The target is a pentapeptide repeat-containing protein from an unclassified Microcoleus, and the sequence shown may be just one domain of it. The site is a stretch of loops near its amino terminus, offering both greasy side chains and backbone groups for hydrogen bonding.

Target sequence: MSTLTLASTDLSGSVLIGARISNSNFRKANLTNTNLDGADLRFSDLRDANLSNANLRNANMDGASLDRASMAGTTMSDGRKNQ

Starting binder, a 90-residue miniprotein: GEEVLMKIYVYKKGSKEPILKIRIVYNKDTGKYRTPIEENPYQAFHDARVFELAAQIGKAYEDEEEREKLLKKLVKYLKEEEGLDVEVEQ

Computed backbone of the complex, before any changes:
């Protein structure tokens, strides 16, 4: 019964610089306005997550699933701002 | 419109500076809870289990029994599995 996940949670506004959150379930999570600079998101499930205005600069997104994620205004891992 | 309902501060033993600050916040305009988490990037010490428990407390906040169960689980995990000090303010 106690399988905990970050799915559908609201972490908006969090400061998670360098966070070690690989292999994590963020499906449908609210990650708006989060600072994920340098975070390890490898193999994480971000499908349907809201990453609007999040900062993913230097984040490691290898193997992450981003299908249907909202990315408006998001700073991408290479530093480009998504429109 | 936001009210902080709970603060959880996490410390390495003997430290006066928290390595992790967790808040449970209620937004009166939307009627929703969120769980902003702030970590100290220079401590390189955290894991997703802590974030999962904290976010679930916020998600279940109105269910007092579940909230207290999850809070006890989080505090126990931080103290026993990570060897950290925890301060809770409600």
């Amino acid at each position: 019964m106690s399988t905990l996940t970050l799915a559908s949670t609201d972490l908006s506004g969090s400061v998670l610089i360098g966070a070690r959150i690989s292999n994590s379930n963020f499906r449908k999570a609210n990650l708006t306005n989060t600072n994920l600079d340098g975070a390890d998101l490898r193999f994480s499930d971000l499908r349907d997550a809201n990453l609007s205005n999040a900062n993913l600069r230097n984040a490691n997104m290898d193997g992450a699933s981003l299908d249907r994620a909202s990315m408006a205004g998001t700073t991408m891992s290479d530093g480009r701002k998504n429109q | 419109g936001e009210e902080v309902l709970m603060k959880i501060y996490v410390y390495k033993k003997g430290s006066k500076e928290p390595i992790l600050k967790i808040r449970i916040v209620y937004n009166k305009d939307t009627g929703k809870y969120r769980t902003p988490i702030e970590e100290n990037p220079y401590q390189a010490f955290h894991d997703a289990r802590v974030f999962e428990l904290a976010a679930q407390i916020g998600k279940a906040y109105e269910d007092e029994e579940e909230r207290e169960k999850l809070l006890k689980k989080l505090v126990k995990y931080l103290k026993e599995e990570e060897g950290l000090d925890v301060e809770v303010e409600q």

Every structure and binding outcome here is a computed prediction, with no experimental measurement behind it. Each step edits the reference, meaning the best binder so far, which at first is the starting design.

## Step 1: Position 35

Q: Binder Thr35, in the third strand, pairs its backbone with that of target Asp10. What does lysine in place of Thr35 do to binding?

A: It greatly weakens predicted binding, and no reliable bound arrangement emerges. Threonine branches close to the backbone, which favors a strand shape, so lysine may support the pairing less well.

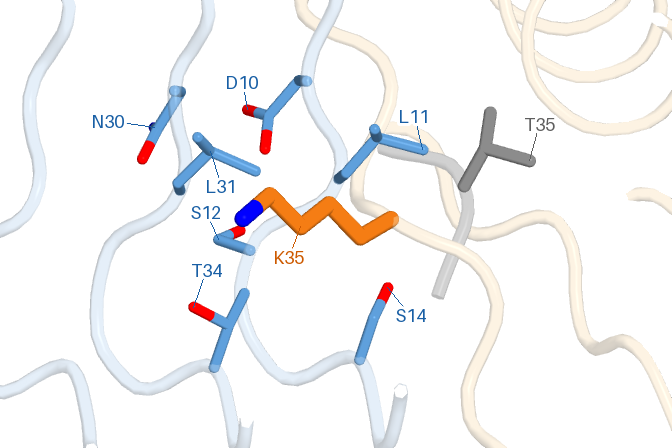
Lysine (orange) in place of Thr35 (gray), laid onto the reference pose, with target Asp10, Leu11, Ser12 and Ser14 in blue. In every panel, a dashed line is a polar contact in that particular model; the description keeps to bonds found in a majority of the models.

## Step 2: Positions 38 and 49

Q: Binder Glu38 rests on target Val15, while Arg49, in the binder's first helix, grazes target Leu4. With aspartate in place of Glu38 and glutamine in place of Arg49, does the binder hold on as well?

A: No, it is predicted to hold less well. Asp38 still meets target Val15 and adds a hydrogen bond to its backbone, but Gln49 has no steady partner and binder Glu39 leaves target Ala19. Either edit could be responsible.

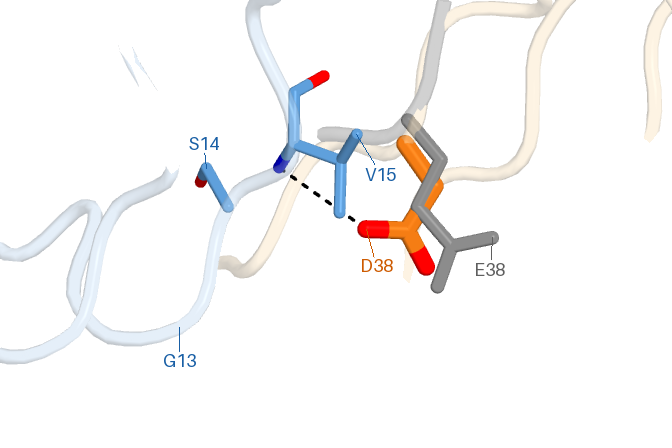
Aspartate in place of Glu38, with target Gly13, Ser14 and Val15.

## Step 3: Positions 51 and 52

Q: In the binder's first helix, Phe51 lies against target Leu16 and Ile21, and Glu52 against target Leu4, Thr5 and Leu6. Can a variant with alanine in place of Phe51 and arginine in place of Glu52 out-bind the reference?

A: No, it falls far short in the prediction, with no dependable placement. Removing the ring may leave a hollow, though the charge reversal could also matter.

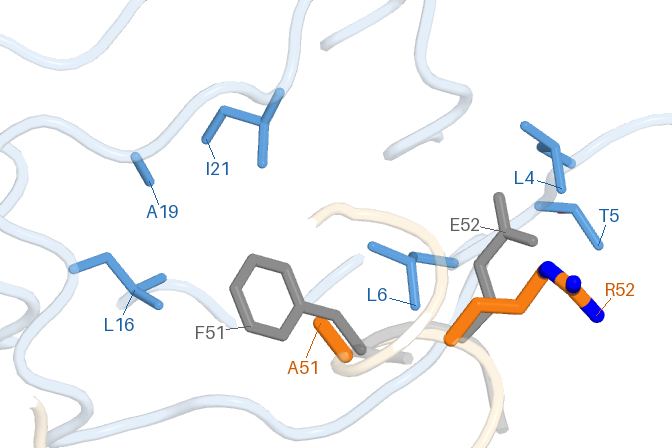
Alanine in place of Phe51 and arginine in place of Glu52, with target Leu4, Leu6, Leu16 and Ile21.

## Step 4: Position 37

Q: Binder Ile37 nestles against target Leu11 and Leu16, while its backbone hydrogen-bonds to target Ser14 and Val15. What does valine in place of Ile37 do?

A: It sharply weakens computed binding, leaving the complex uncertain. Valine is only one carbon smaller, but that carbon may be needed to reach the target's leucines from the strand.

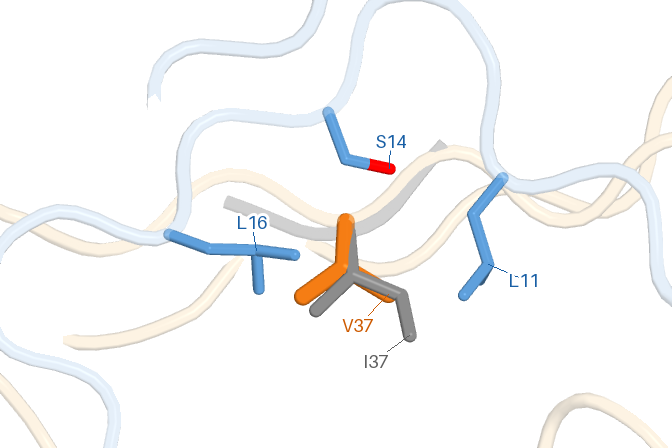
Valine in place of Ile37, with target Leu11, Ser14 and Leu16.

## Step 5: Positions 52 and 68

Q: Binder Glu52 touches target Leu4, Thr5 and Leu6, whereas Glu68, in the binder's second helix, has no lasting target contact. With glutamine in place of Glu52 and lysine in place of Glu68, is the grip as good as before?

A: No, the modelled grip is weaker. Gln52 keeps both leucines but loses target Thr5. Elsewhere the binder gains target Gly18 and Ile21 and loses Ala19, a mixed exchange that offers no clear explanation.

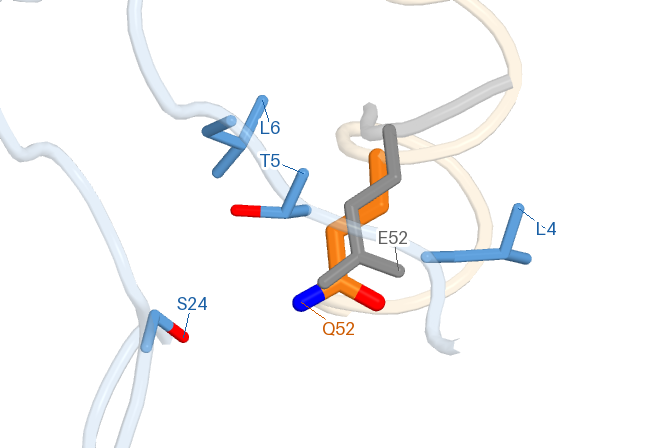
Glutamine in place of Glu52, with target Leu4, Thr5, Leu6 and Ser24.

## Step 6: Positions 35 and 55

Q: Binder Thr35 pairs with target Asp10, and Ala55, in the binder's first helix, sits against target Thr9. Can serine in place of Thr35, with glutamine in place of Ala55, beat the reference?

A: No, predicted binding is far poorer, and no trustworthy pose results. Serine may loosen the strand, glutamine may crowd the helix's contact, or both.

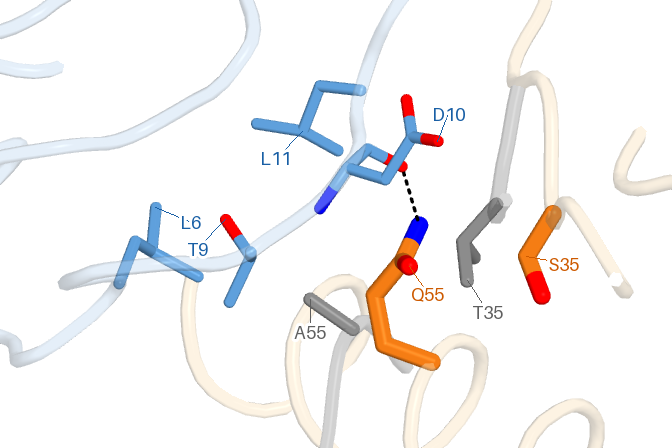
Serine in place of Thr35 and glutamine in place of Ala55, with target Leu6, Thr9, Asp10 and Leu11.

## Step 7: Position 51

Q: The ring of binder Phe51 contacts target Leu16 and Ile21. What does isoleucine in place of Phe51 do to binding?

A: It strengthens predicted binding, and this variant becomes the reference. Ile51 touches target Leu6 and Leu16, binder Ala55 gains target Leu11, and binder Lys59 hydrogen-bonds to the backbone of target Ala7, although binder Glu39 loses target Ala19. A trimmer but still substantial hydrophobic side chain may let the helix settle closer.

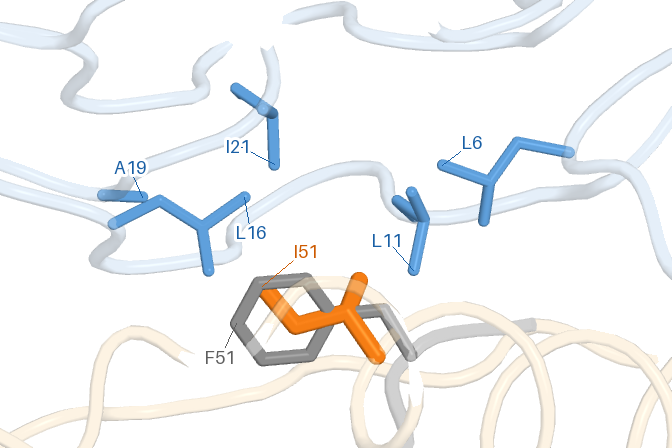
Isoleucine in place of Phe51, with target Leu6, Leu11, Leu16, Ala19 and Ile21.

## Step 8: Position 59

Q: Besides its hydrogen bond to target Ala7, Lys59 in the binder's first helix leans on target Ser8. With phenylalanine in place of Lys59, does the binder hold on as well?

A: No, it is expected to hold less well. Phe59 lies against target Ser8 and Thr9, but its ring cannot donate the hydrogen bond, which probably outweighs the extra packing.

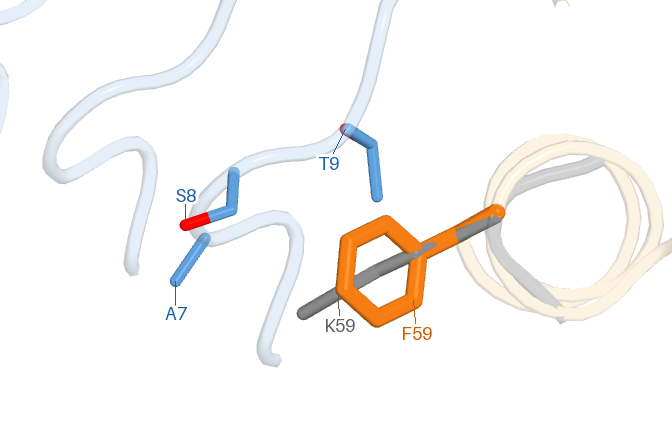
Phenylalanine in place of Lys59, with target Ala7, Ser8 and Thr9.

## Step 9: Positions 35 and 37

Q: Binder Thr35 pairs with target Asp10, and binder Ile37 contacts target Leu11, Ser14, Val15 and Leu16. Can tyrosine in place of Thr35, with leucine in place of Ile37, out-bind the reference?

A: No, computed binding falls far short, and the binder cannot be placed reliably. Bulky tyrosine may disturb the strand pairing, but this step alone cannot separate the edits.

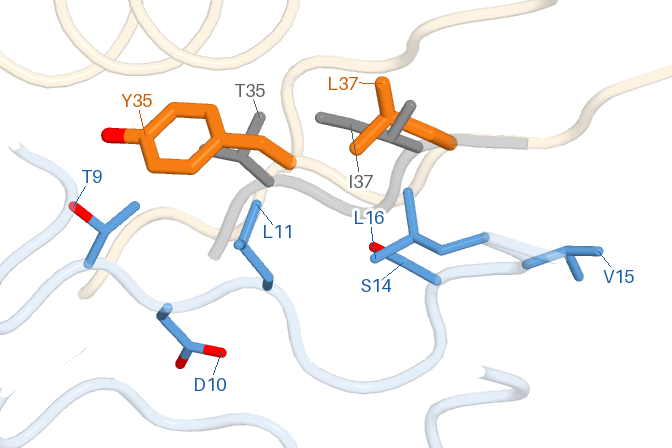
Tyrosine in place of Thr35 and leucine in place of Ile37, with target Asp10, Leu11, Val15 and Leu16.

## Step 10: Position 34

Q: Arg34, in the binder's third strand, lies along target Asp10 and hydrogen-bonds to the backbone of target Ser12. What does asparagine in place of Arg34 do?

A: It weakens predicted binding severely, with no convincing complex. Short, neutral asparagine probably lacks the reach for that bond, as well as the positive charge that suits the target's aspartate.

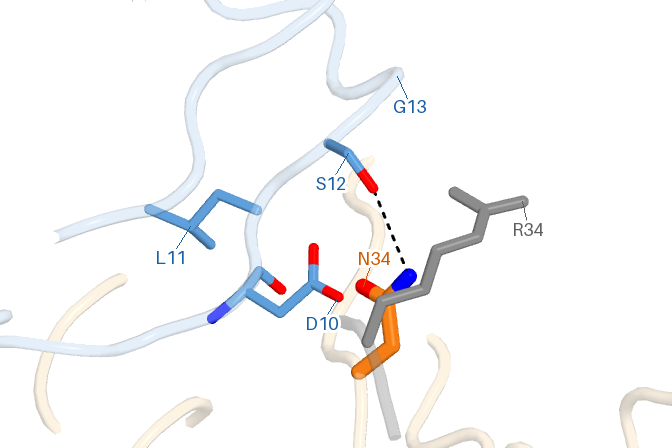
Asparagine in place of Arg34, with target Asp10, Leu11, Ser12 and Gly13.

## Step 11: Positions 51 and 55

Q: Binder Ile51 meets target Leu6 and Leu16, and binder Ala55 meets target Thr9 and Leu11. With valine in place of Ile51 and glutamate in place of Ala55, is the hold as firm?

A: No, the modelled hold is far weaker and the pose unresolved. Valine may underfill its space, or glutamate may force bulk and charge against a greasy surface.

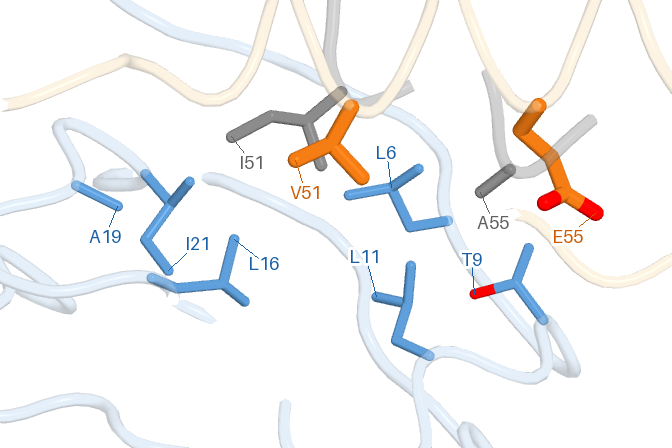
Valine in place of Ile51 and glutamate in place of Ala55, with target Leu6, Thr9, Leu11 and Leu16.

## Step 12: Positions 34 and 52

Q: Binder Arg34 engages target Asp10 and Ser12, and binder Glu52 now touches target Leu4 and Leu6. Can glycine in place of Arg34, with leucine in place of Glu52, beat the reference?

A: No, it is predicted to fall far behind, without a credible bound position. Given step 10, losing arginine may be enough, leaving leucine's effect unknown.

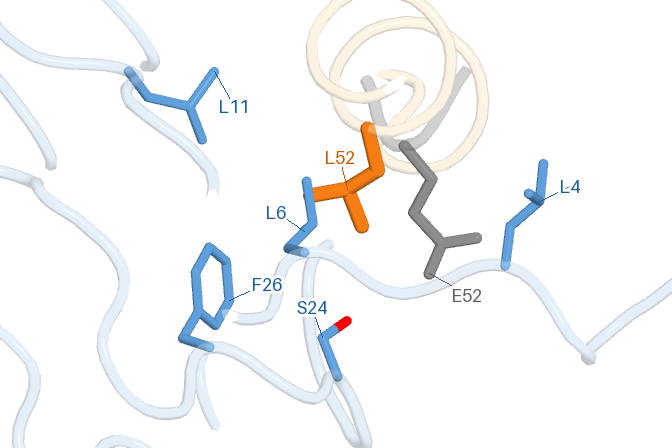
Leucine in place of Glu52, laid onto the reference pose, with target Leu4, Leu6, Leu11, Ser24 and Phe26.

## Step 13: Positions 36 and 45

Q: Pro36, in the binder's third strand, brushes target Ser12 and Ser14, while Phe45, in a binder loop, has no stable target contact. What do valine in place of Pro36 and valine in place of Phe45 do?

A: They strengthen predicted binding, and both enter the reference. Val36 only skims target Ser12, Gly13 and Ser14, and Val45 skims target Arg20. However, binder Thr35 gains target Leu11 and Ser14, and binder Ala48 pairs backbones with target Arg20, while binder Glu38 and Glu39 give up some contacts around target Val15 and Leu16. Valine may make a more regular strand than proline, though neither edit is tested alone.

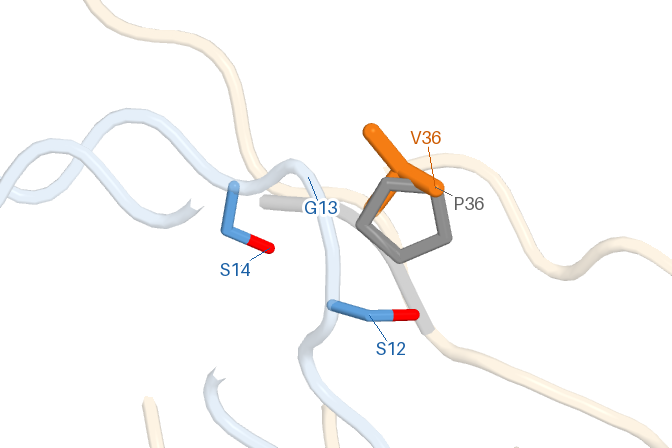
Valine in place of Pro36, with target Ser12, Gly13 and Ser14.

## Step 14: Positions 56 and 73

Q: Gln56, in the binder's first helix, hydrogen-bonds to the backbone of target Thr5, while Lys73, in its second, has no steady target partner. With lysine in place of Gln56 and valine in place of Lys73, does the binder hold on as well?

A: No, its computed hold is weaker. Lys56 merely grazes target Thr5, and Val73 gains no lasting contact, so the lost hydrogen bond is the likelier cause.

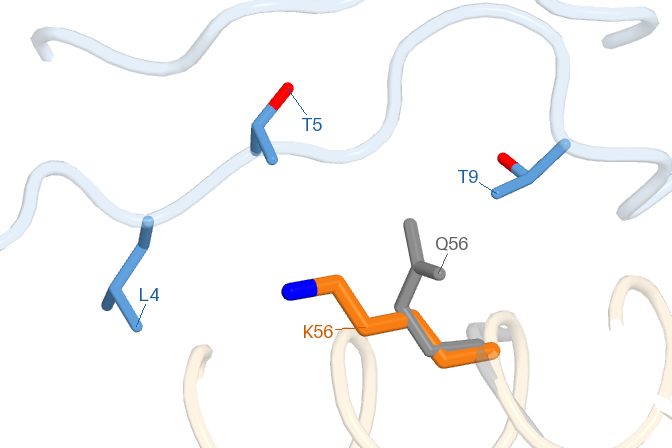
Lysine in place of Gln56, with target Leu4, Thr5 and Thr9.

## Step 15: Position 39

Q: Glu39, in the binder's third strand, now touches target Val15 and hydrogen-bonds to the backbone of target Ile17. Can methionine in place of Glu39 out-bind the reference?

A: Yes, the prediction says it can, and the edit is carried forward. Met39 restores backbone pairing with target Val15 and settles against target Leu16 and Ala19. A flexible, uncharged chain probably suits this greasy patch better than a carboxylate.

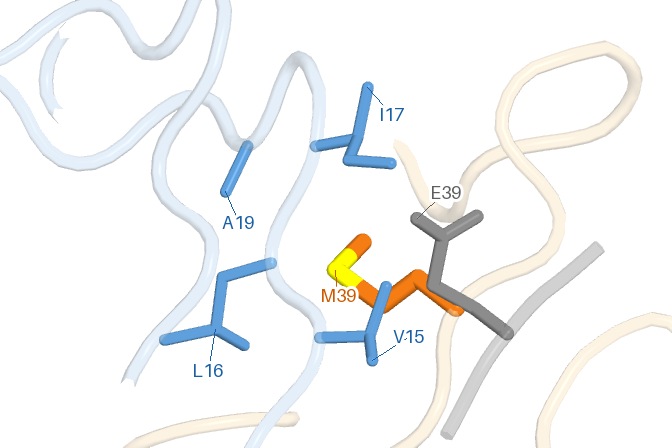
Methionine in place of Glu39, with target Val15, Leu16, Ile17 and Ala19.

## Step 16: Position 37

Q: Binder Ile37 still contacts target Leu11, Ser14, Val15 and Leu16. What does leucine in place of Ile37 do on its own?

A: Nothing notable; predicted binding holds steady, and the reference keeps isoleucine. Leu37 retains the backbone bonds and target Leu16, while binder Ile51 takes over target Leu11 and binder Met39 loses target Ala19. Equal bulk seems sufficient, which points to tyrosine as the trouble in step 9, although the reference has since changed.

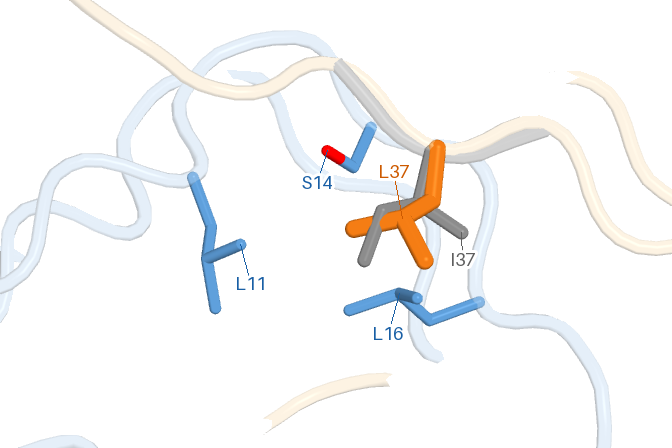
Leucine in place of Ile37, with target Leu11, Ser14 and Leu16.

## Step 17: Position 46

Q: His46, in a binder loop, rests on target Arg20 and hydrogen-bonds to it through its own backbone. With tyrosine in place of His46, does the binder hold on as well?

A: Yes, about as well in the prediction, so the reference stays. Tyr46 makes a backbone-to-backbone bond with target Arg20 without the packing, suggesting that the backbone matters more here than the ring.

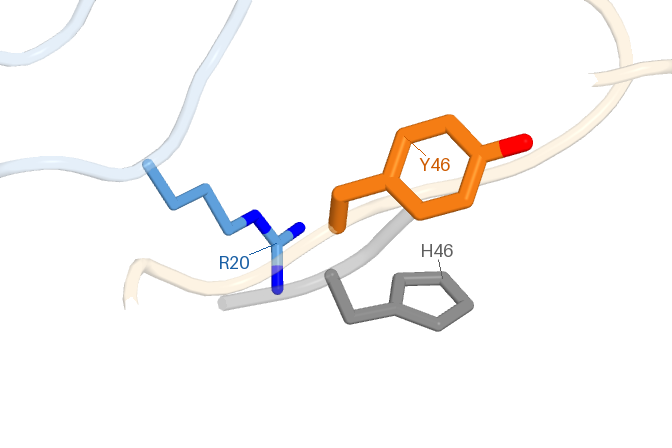
Tyrosine in place of His46, with target Arg20.

## What the predictions favor

The best design overall comes from step 15 and is predicted to bind far better than the start, with a confidently modelled interface. It carries valine in place of Pro36, methionine in place of Glu39, valine in place of Phe45 and isoleucine in place of Phe51.

Final binder: GEEVLMKIYVYKKGSKEPILKIRIVYNKDTGKYRTVIEMNPYQAVHDARVIELAAQIGKAYEDEEEREKLLKKLVKYLKEEEGLDVEVEQ

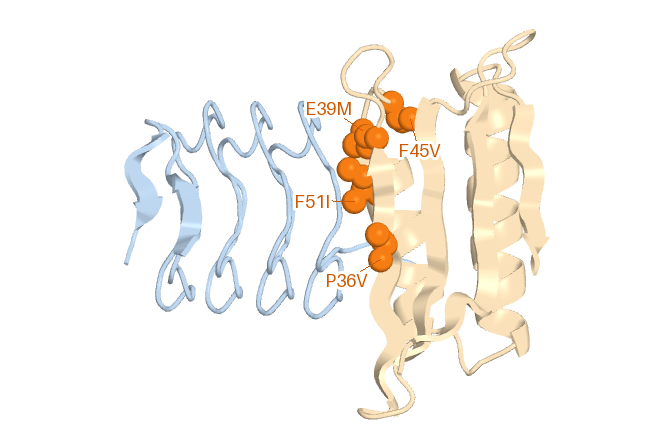
The whole final complex, with the target pale blue, the binder pale orange and side chains that differ from the start as orange spheres.

The predictions favor a binder strand that hydrogen-bonds along the target from Asp10 to Val15. On that strand they prefer long, positive arginine at 34, threonine at 35, isoleucine or leucine at 37, and hydrophobic methionine at 39. The valines at binder positions 36 and 45 are favored as a pair, and the backbones at 46 and 48 hold target Arg20.

In the binder's first helix, they favor mid-sized, greasy Ile51 and small Ala55 against the target's leucines, with Glu52 retained and Gln56 and Lys59 hydrogen-bonding to the target's backbone. They argue against shortening binder residues 34 or 37, lysine at 35 and phenylalanine at 59. Less certainly, since these edits come in pairs, they also discourage serine or tyrosine at 35, alanine or valine at 51, and long polar side chains at 55.